Changing a Nanobody Against the Bacterial Phosphocarrier Protein HPr

Target, the phosphocarrier protein HPr: MSYTFEAVIKNKLGIHARIAALLVKTVNKYDAEAYIVFHGDKVNIKHLIDVISLSITQNSVVEINIYGKEAAQCSEELQQLIENSFGEMS
Starting binder, a nanobody: QVQLQESGGGLVQPGGSLRLSCAASGSISNLKKQGWYRQVPGKERELVATIVTEINKMFADSARGRFTISRGNAKNTVYLQMNNLKPEDTAVYYCWSALEDRIGRRTWGQGTQVTVSS

Predicted structure:
């Protein structure tokens, strides 16, 4: 199973250390692999330093690719987190 | 309460197109997420597409590039445009809607059959 979605990063601080750690934690709940794509760079979400290095800021559009046995469930939770601004101020 | 009714299913040849519609009624102003599942008898249902905003759309990669999802005005209708249909797309298609981003709080339609065969 594999899924792809686009989303707008809405929280004011963008993808910083807390958000990168939250993304890793979320993907680890599932039998799945997830990648974030930004400005032509594709990074495994579990590689926290690489995710931070993408320098994704507020209002950036990202693409998320997910595959694995539980890719649908992982995708839905990732989509929810991003739409809820990771519980941070927008 | 939200009530959903699918339409637009039918029999189509491989390479053909169908447009599914999902009419929503009731308390629809707070819908956050809408989409489509499909199910082949004897298999687990598959999430096909989700729409949250005009940018935030998710597709199963088996459908990506061939299917598009959109909403009508005021969130009362969701469309699934299915192009270049394949026999593997044969299934019952269910629309769903959610007020919150939780799987267990989804409202489901009754389904519409899509059959792709020569």

HPr passes phosphate along in the system many bacteria use to take up sugars. Residues are numbered sequentially along each chain shown, so the nanobody numbers may differ from standard antibody schemes. All the complexes here are modelled, and every binding outcome is a prediction drawn from those models, not a measurement.

In the starting model, the nanobody sits where two parts of HPr meet. One is a helix that presents Ser75, Glu76, Gln79, Gln80 and Glu83, a polar and largely acidic face. The other is a strand edge running from Ser2 to Val8, with greasy patches at Tyr3, Phe5 and Val8. CDR2 lies across both. The binder's Phe59 and Asp61 pair with the strand through their backbones, Arg64 forms a salt bridge with Glu63, and Arg106 in CDR3 forms one with Glu76.

Each mutant below is built from the working design, meaning the best so far, and replaces it only if it ranks better.

1. V52N/M58S changes two CDR2 residues. In the working design, Val52 packs against Gln79 and Glu83 of the target, while Met58 rests on Tyr3, Phe5 and Ser75. The mutant ranks far worse. Its model settles on no trustworthy pose, so there are no new contacts to read. Both swaps replace a greasy side chain with a polar one, which may weaken the packing, but the two effects cannot be separated.

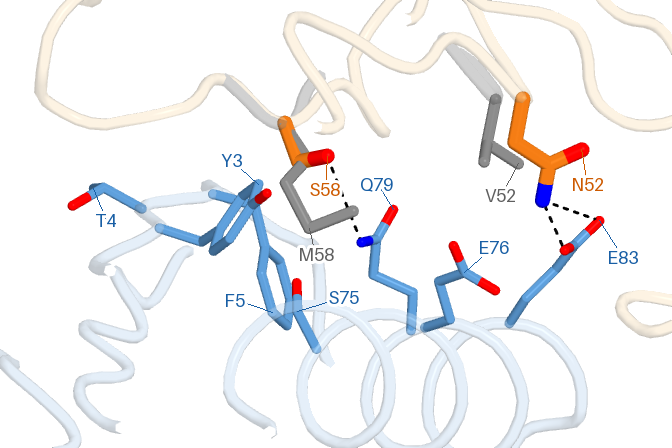
V52N and M58S near target residues Tyr3, Phe5, Gln79 and Glu83, with the old side chains gray, the new ones orange and the target's residues blue. These views use one predicted model apiece and draw its polar contacts as dashes; the discussion ignores those that don't recur across predictions.

2. I55V trims one CDR2 side chain. Ile55 packs against the target's Val8. The mutant is a far poorer predicted binder, and the model gives no dependable placement for Val55. Valine is slightly shorter and may fill the space by Val8 less well, though so small a change hardly accounts for so large a drop.

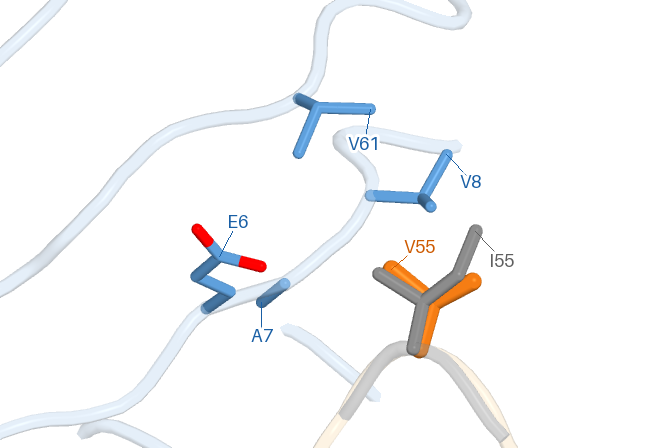
I55V beside target residues Glu6, Ala7, Val8 and Val61.

3. I55M/K57N/I103K touches CDR2 twice and CDR3 once. Ile55 packs against Val8, Lys57 lies lightly against Thr4, Phe5, Glu6 and Gln79, and Ile103 makes slight contact with Glu76. In silico, this mutant underperforms the working design by a wide margin, again without a reliable pose. K57N removes a positive charge near Glu6, which may contribute, but the blame cannot be divided among the three swaps.

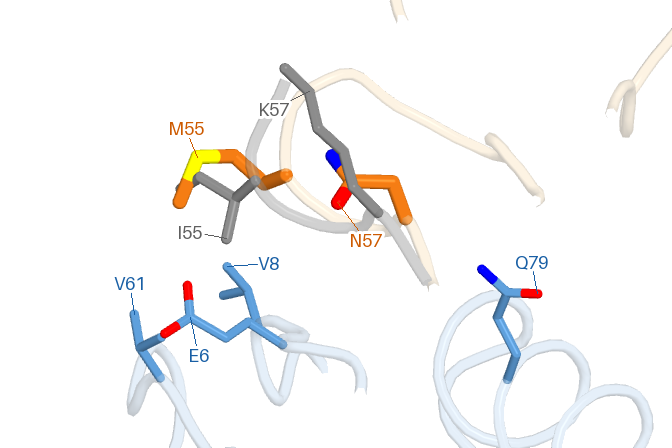
I55M and K57N near target residues Glu6, Val8, Val61 and Gln79.

4. R102Q changes a CDR3 residue that has no steady contact with the target. The mutant ranks about level with the working design, which therefore stays. Gln102 finds no steady contact either, which fits the flat result.

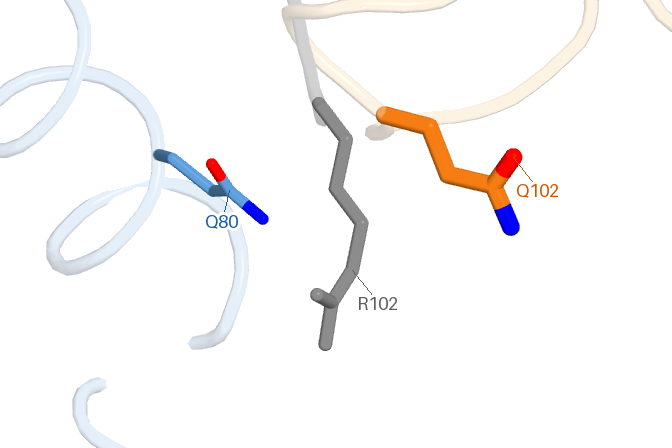
R102Q, with target residue Gln80 drawn.

5. T53R/I55E puts two charged side chains into CDR2. Thr53 only grazes Glu83, and Ile55 packs against Val8. The swaps are predicted to diminish binding greatly, and no pose can be trusted. Glu55 would set a negative charge against greasy Val8, a likely cost, while the effect of Arg53 remains hidden behind it.

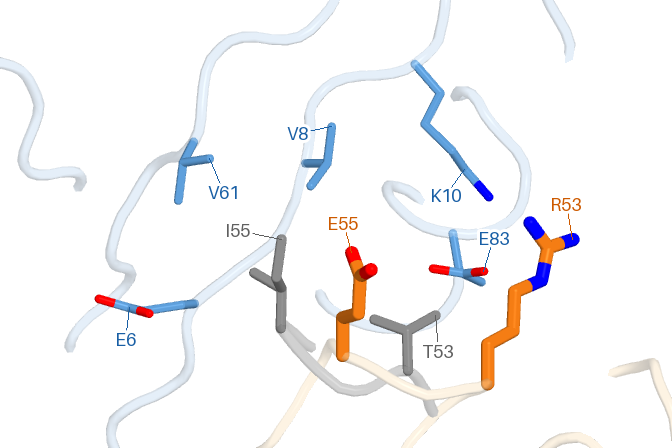
T53R and I55E laid onto the earlier design's pose, near target residues Glu6, Val8, Lys10 and Glu83.

6. T50Y/N56G/D101A spans CDR2 and CDR3. Thr50 lightly meets Gln79. Asn56 packs on Ala7 and Gln79 and hydrogen-bonds to Gln79 and Glu83. Asp101 packs on Gln80. The mutant ranks far worse, with no settled pose. Glycine has no side chain to replace the hydrogen bonds of Asn56, which may be part of the loss, but the other two swaps could matter as well.

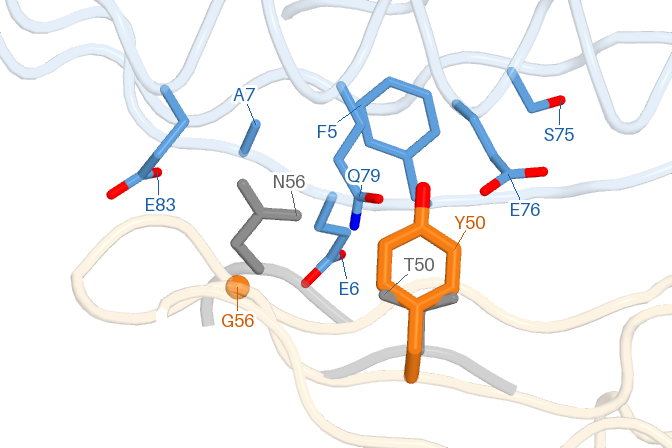
T50Y and N56G laid onto the earlier design's pose, near target residues Ala7, Glu76, Gln79 and Glu83.

7. M58L/D101G pairs a CDR2 swap with a CDR3 swap. Met58 packs on Tyr3, Phe5 and Ser75, and Asp101 on Gln80. This mutant ranks far better and becomes the working design. Leu58 keeps all three of Met58's contacts, while Gly101 has no steady one. Elsewhere, the binder's Lys33 gains a hydrogen bond to the backbone of Glu76, and Glu46 no longer packs on Met1. Removing the negative charge of Asp101 near an acidic helix may help, but the gain belongs to the pair.

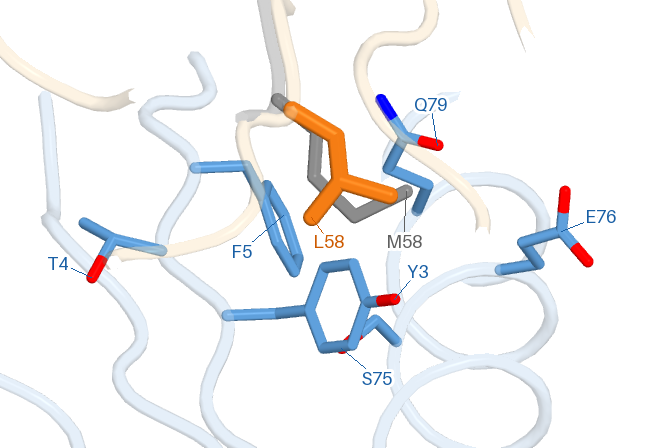
M58L near target residues Tyr3, Phe5, Ser75 and Gln79.

8. T50Y/I55H returns to CDR2. Thr50 now lightly touches Glu76 and Gln79, and Ile55 packs against Glu6, Ala7 and Val8. The mutant is a far poorer predicted binder, and its pose is unreliable. Tyrosine is much bulkier than threonine and may crowd the helix, though His55 could equally be at fault.

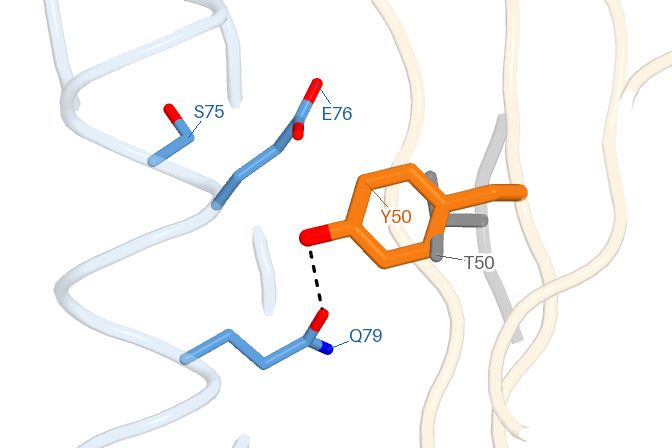
T50Y near target residues Ser75, Glu76 and Gln79.

9. T53E/N56T alters two CDR2 residues near the end of the helix. Thr53 grazes Glu83. Asn56 hydrogen-bonds to Gln79 and Glu83 and also packs on Gln79. In silico, the mutant falls far behind the working design, and the model offers no firm pose. Glu53 would bring a second negative charge close to Glu83, so repulsion is a plausible reason, though N56T may also contribute.

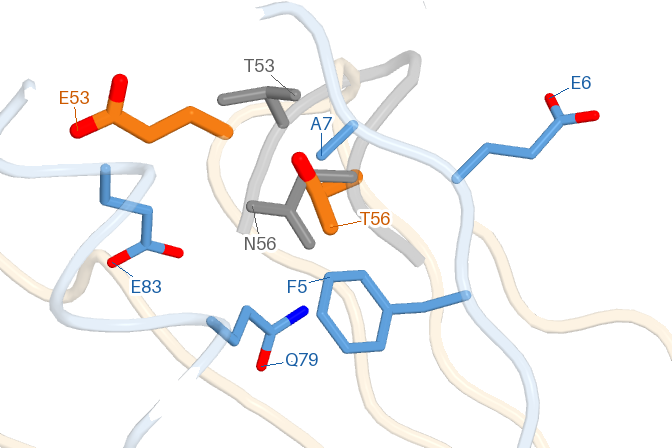
T53E and N56T near target residues Ala7, Gln79 and Glu83.

10. N56D/R102K/R106K makes one swap in CDR2 and two in CDR3. Asn56 holds Gln79 and Glu83 through hydrogen bonds, Arg102 has no steady contact, and Arg106 forms a salt bridge with Glu76. The three swaps together rank far worse, and no pose stands out. Asp56 would place a negative charge near Glu83, which may be the main problem, but nothing here isolates it.

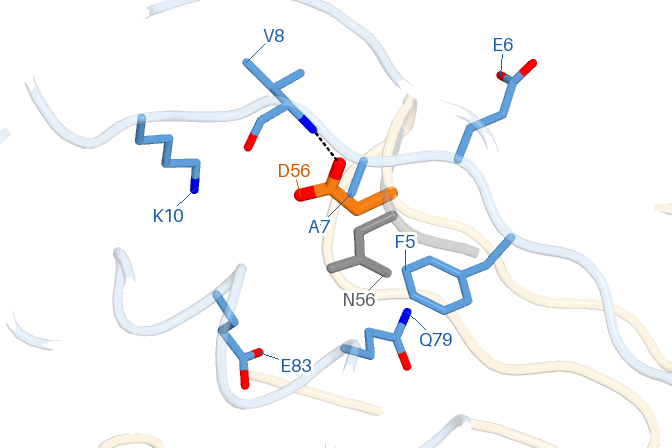
N56D near target residues Ala7, Val8, Gln79 and Glu83.

11. L58Q/F59L changes neighbors in CDR2. Leu58 packs on Tyr3, Phe5 and Ser75, while Phe59 pairs backbone to backbone with Thr4. The mutant is predicted to bind far more weakly, and its contacts cannot be read with confidence. Gln58 is polar where leucine met two aromatic rings, a likely handicap. What F59L adds is unclear.

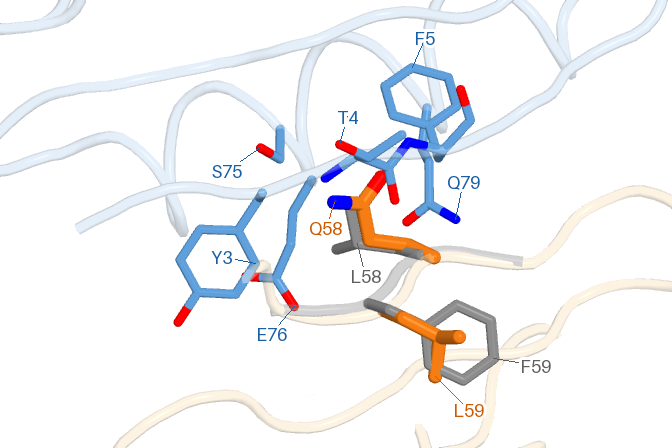
L58Q and F59L laid onto the earlier design's pose, near target residues Tyr3, Thr4, Phe5 and Ser75.

12. I55V is tried again, now in the changed working design, where Ile55 packs against Glu6, Ala7 and Val8. The mutant ranks worse. This time the pose holds, and Val55 keeps Ala7 and Val8 but loses Glu6. The shorter side chain probably reaches less of the strand.

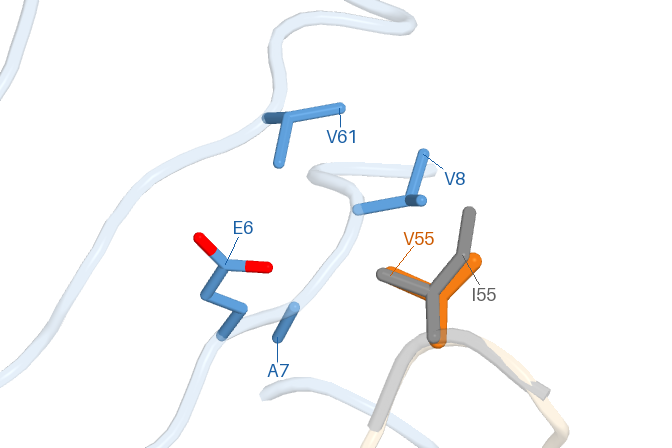
I55V in the later design, beside target residues Glu6, Ala7, Val8 and Val61.

13. R102Q also gets a second test. Arg102 still has no steady contact with the target. The mutant is a poorer predicted binder than the working design, although the same swap made little difference in the starting design. Gln102 has no steady contact either, so the contacts do not explain the drop.

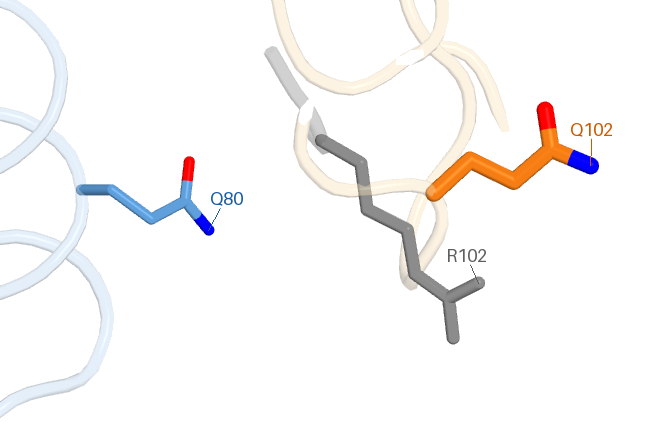
R102Q in the later design, with target residue Gln80 drawn.

14. K33H/K57M/L58N combines one CDR1 swap with two in CDR2. Lys33 hydrogen-bonds to the backbone of Glu76, Lys57 lies lightly along Thr4, Phe5, Glu6 and Gln79, and Leu58 packs on Tyr3, Phe5 and Ser75. The mutant ranks far worse. His33 has no steady contact, and Met57 keeps only the light ones. Asn58 still packs on Tyr3 and Phe5 and gains a hydrogen bond to Ser75. The whole pose shifts, however: Ile55 loses Glu6, and Asn56 loses its packing on Gln79 and its hydrogen bond to Glu83. Polar Asn58 may suit the aromatic patch poorly, but three swaps share the result.

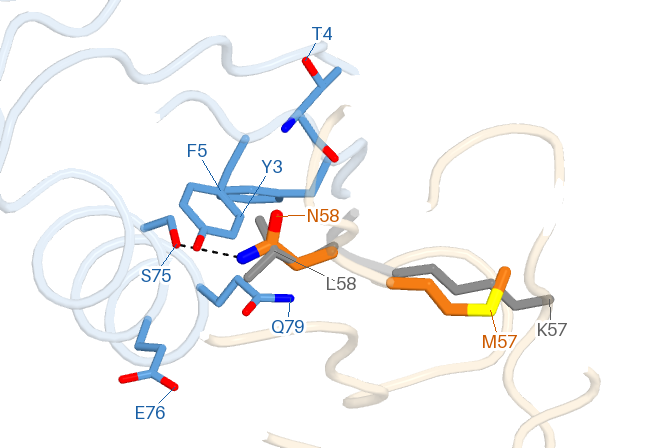
K57M and L58N near target residues Tyr3, Phe5, Ser75 and Gln79.

15. T53V is a single swap in CDR2, where Thr53 just grazes Glu83. It is predicted to diminish binding strongly, and the model finds no dependable pose. Valine is close to threonine in size but lacks its hydroxyl, so lost polarity beside Glu83 may matter. Even so, such a light contact does not fully explain the size of the drop.

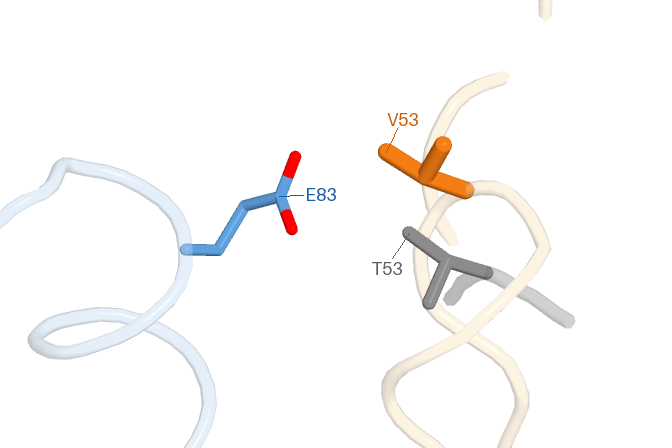
T53V beside target residue Glu83.

16. K57R/R102K exchanges one positive side chain for another at two places. Lys57 lies lightly against Thr4, Phe5, Glu6 and Gln79, and Arg102 has no steady contact. The mutant performs about as well in silico as the working design, which stays. Arg57 keeps the same light contacts and Lys102 still has none, as might be expected when charge is preserved.

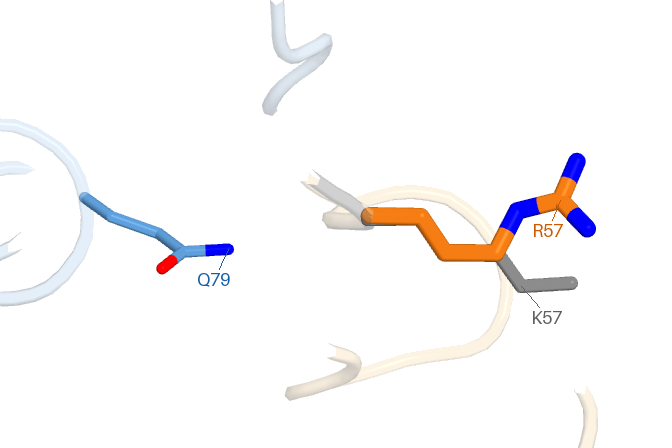
K57R near target residue Gln79.

17. K33M replaces a charged CDR1 side chain, Lys33, which hydrogen-bonds to the backbone of Glu76. The mutant ranks better and is the new working design. Met33 packs on Gln80 instead. Around it, Tyr37 gains a hydrogen bond to Glu76 and Thr50 packs on Gln79, while Asn56 gives up its packing on Gln79. Methionine is flexible and uncharged, so it may lie against the helix more easily than lysine.

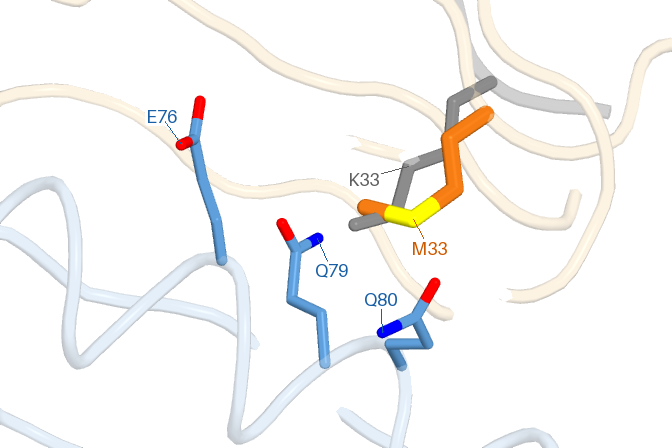
K33M near target residues Glu76, Gln79 and Gln80.

18. T53S/L99E/R106K alters CDR2 once and CDR3 twice. Thr53 grazes Glu83, Leu99 has no steady contact, and Arg106 forms the salt bridge with Glu76. The mutant outperforms the working design in silico and takes its place. Ser53 keeps the light touch on Glu83, Glu99 lightly meets Gln80, and Lys106 preserves the salt bridge. Lys32 now packs on Glu83, and Met33 moves from Gln80 to Glu76 and Gln79. Two of the swaps keep the old chemistry, a hydroxyl at 53 and a positive charge at 106, which may be why they are tolerated. Which swap brings the gain is unknown.

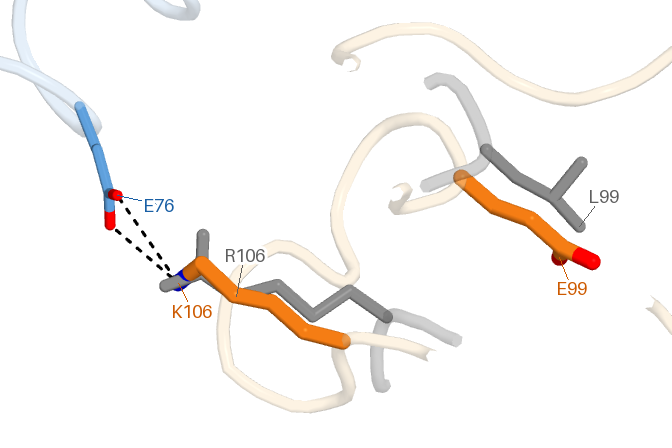
L99E and R106K near target residue Glu76.

19. L31I reshapes a CDR1 side chain that has no steady contact with the target. The mutant ranks about the same, so the working design stays. Ile31 makes no steady contact either, in keeping with a swap between two greasy residues away from the interface.

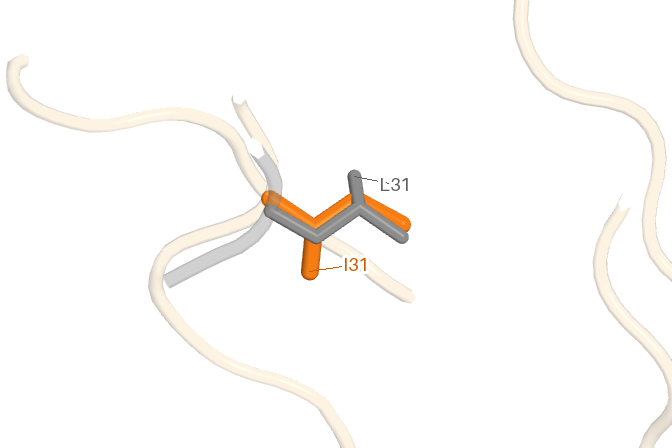
L31I, with no target residue close enough to be drawn.

The best design overall is the mutant from trial 18. It differs from the start by K33M, T53S, M58L, L99E, D101G and R106K, and is predicted to bind far better.

Final binder: QVQLQESGGGLVQPGGSLRLSCAASGSISNLKMQGWYRQVPGKERELVATIVSEINKLFADSARGRFTISRGNAKNTVYLQMNNLKPEDTAVYYCWSAEEGRIGRKTWGQGTQVTVSS

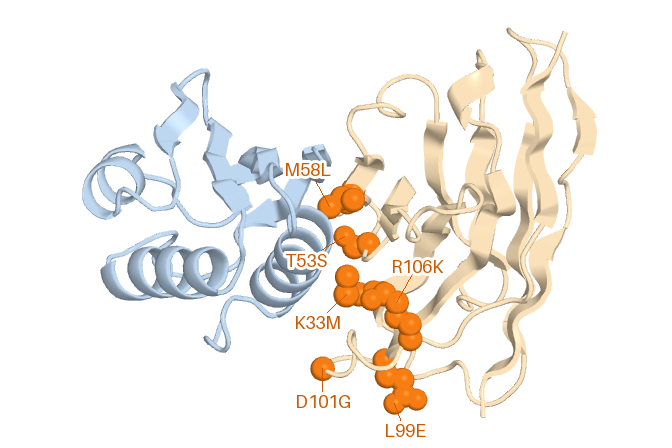
The whole final complex, with the target pale blue, the binder pale orange and the side chains that differ from the start shown as orange spheres.

What this target wants from a binder, as far as the predictions go, is a greasy grip on the strand and polar or positive partners for the helix. At position 58, leucine suits Tyr3 and Phe5; the mutants carrying serine, glutamine or asparagine there all fell far behind, though always with other swaps. Position 55 favors isoleucine: valine alone lost twice, and methionine, glutamate and histidine lost in combinations. Val52 appears to help in the same way, on thinner evidence.

Facing the helix, Asn56 hydrogen-bonds to Gln79 and Glu83, and every mutant that replaced it ranked far worse, again in company. Position 53 seems to need a small side chain with a hydroxyl. Position 106 calls for a positive charge to meet Glu76, and lysine can supply it. Methionine at 33 is favored over lysine. Glycine at 101 came with a large gain, shared with M58L.

The predictions favor avoiding added negative charge near Glu83, polar side chains against the strand's greasy patches, and a bulky tyrosine at position 50, though none of these was tested alone. The backbone pairing of Phe59 and Asp61 with the strand, and the salt bridge from Arg64 to Glu63, persist in the final model and are sensible to preserve.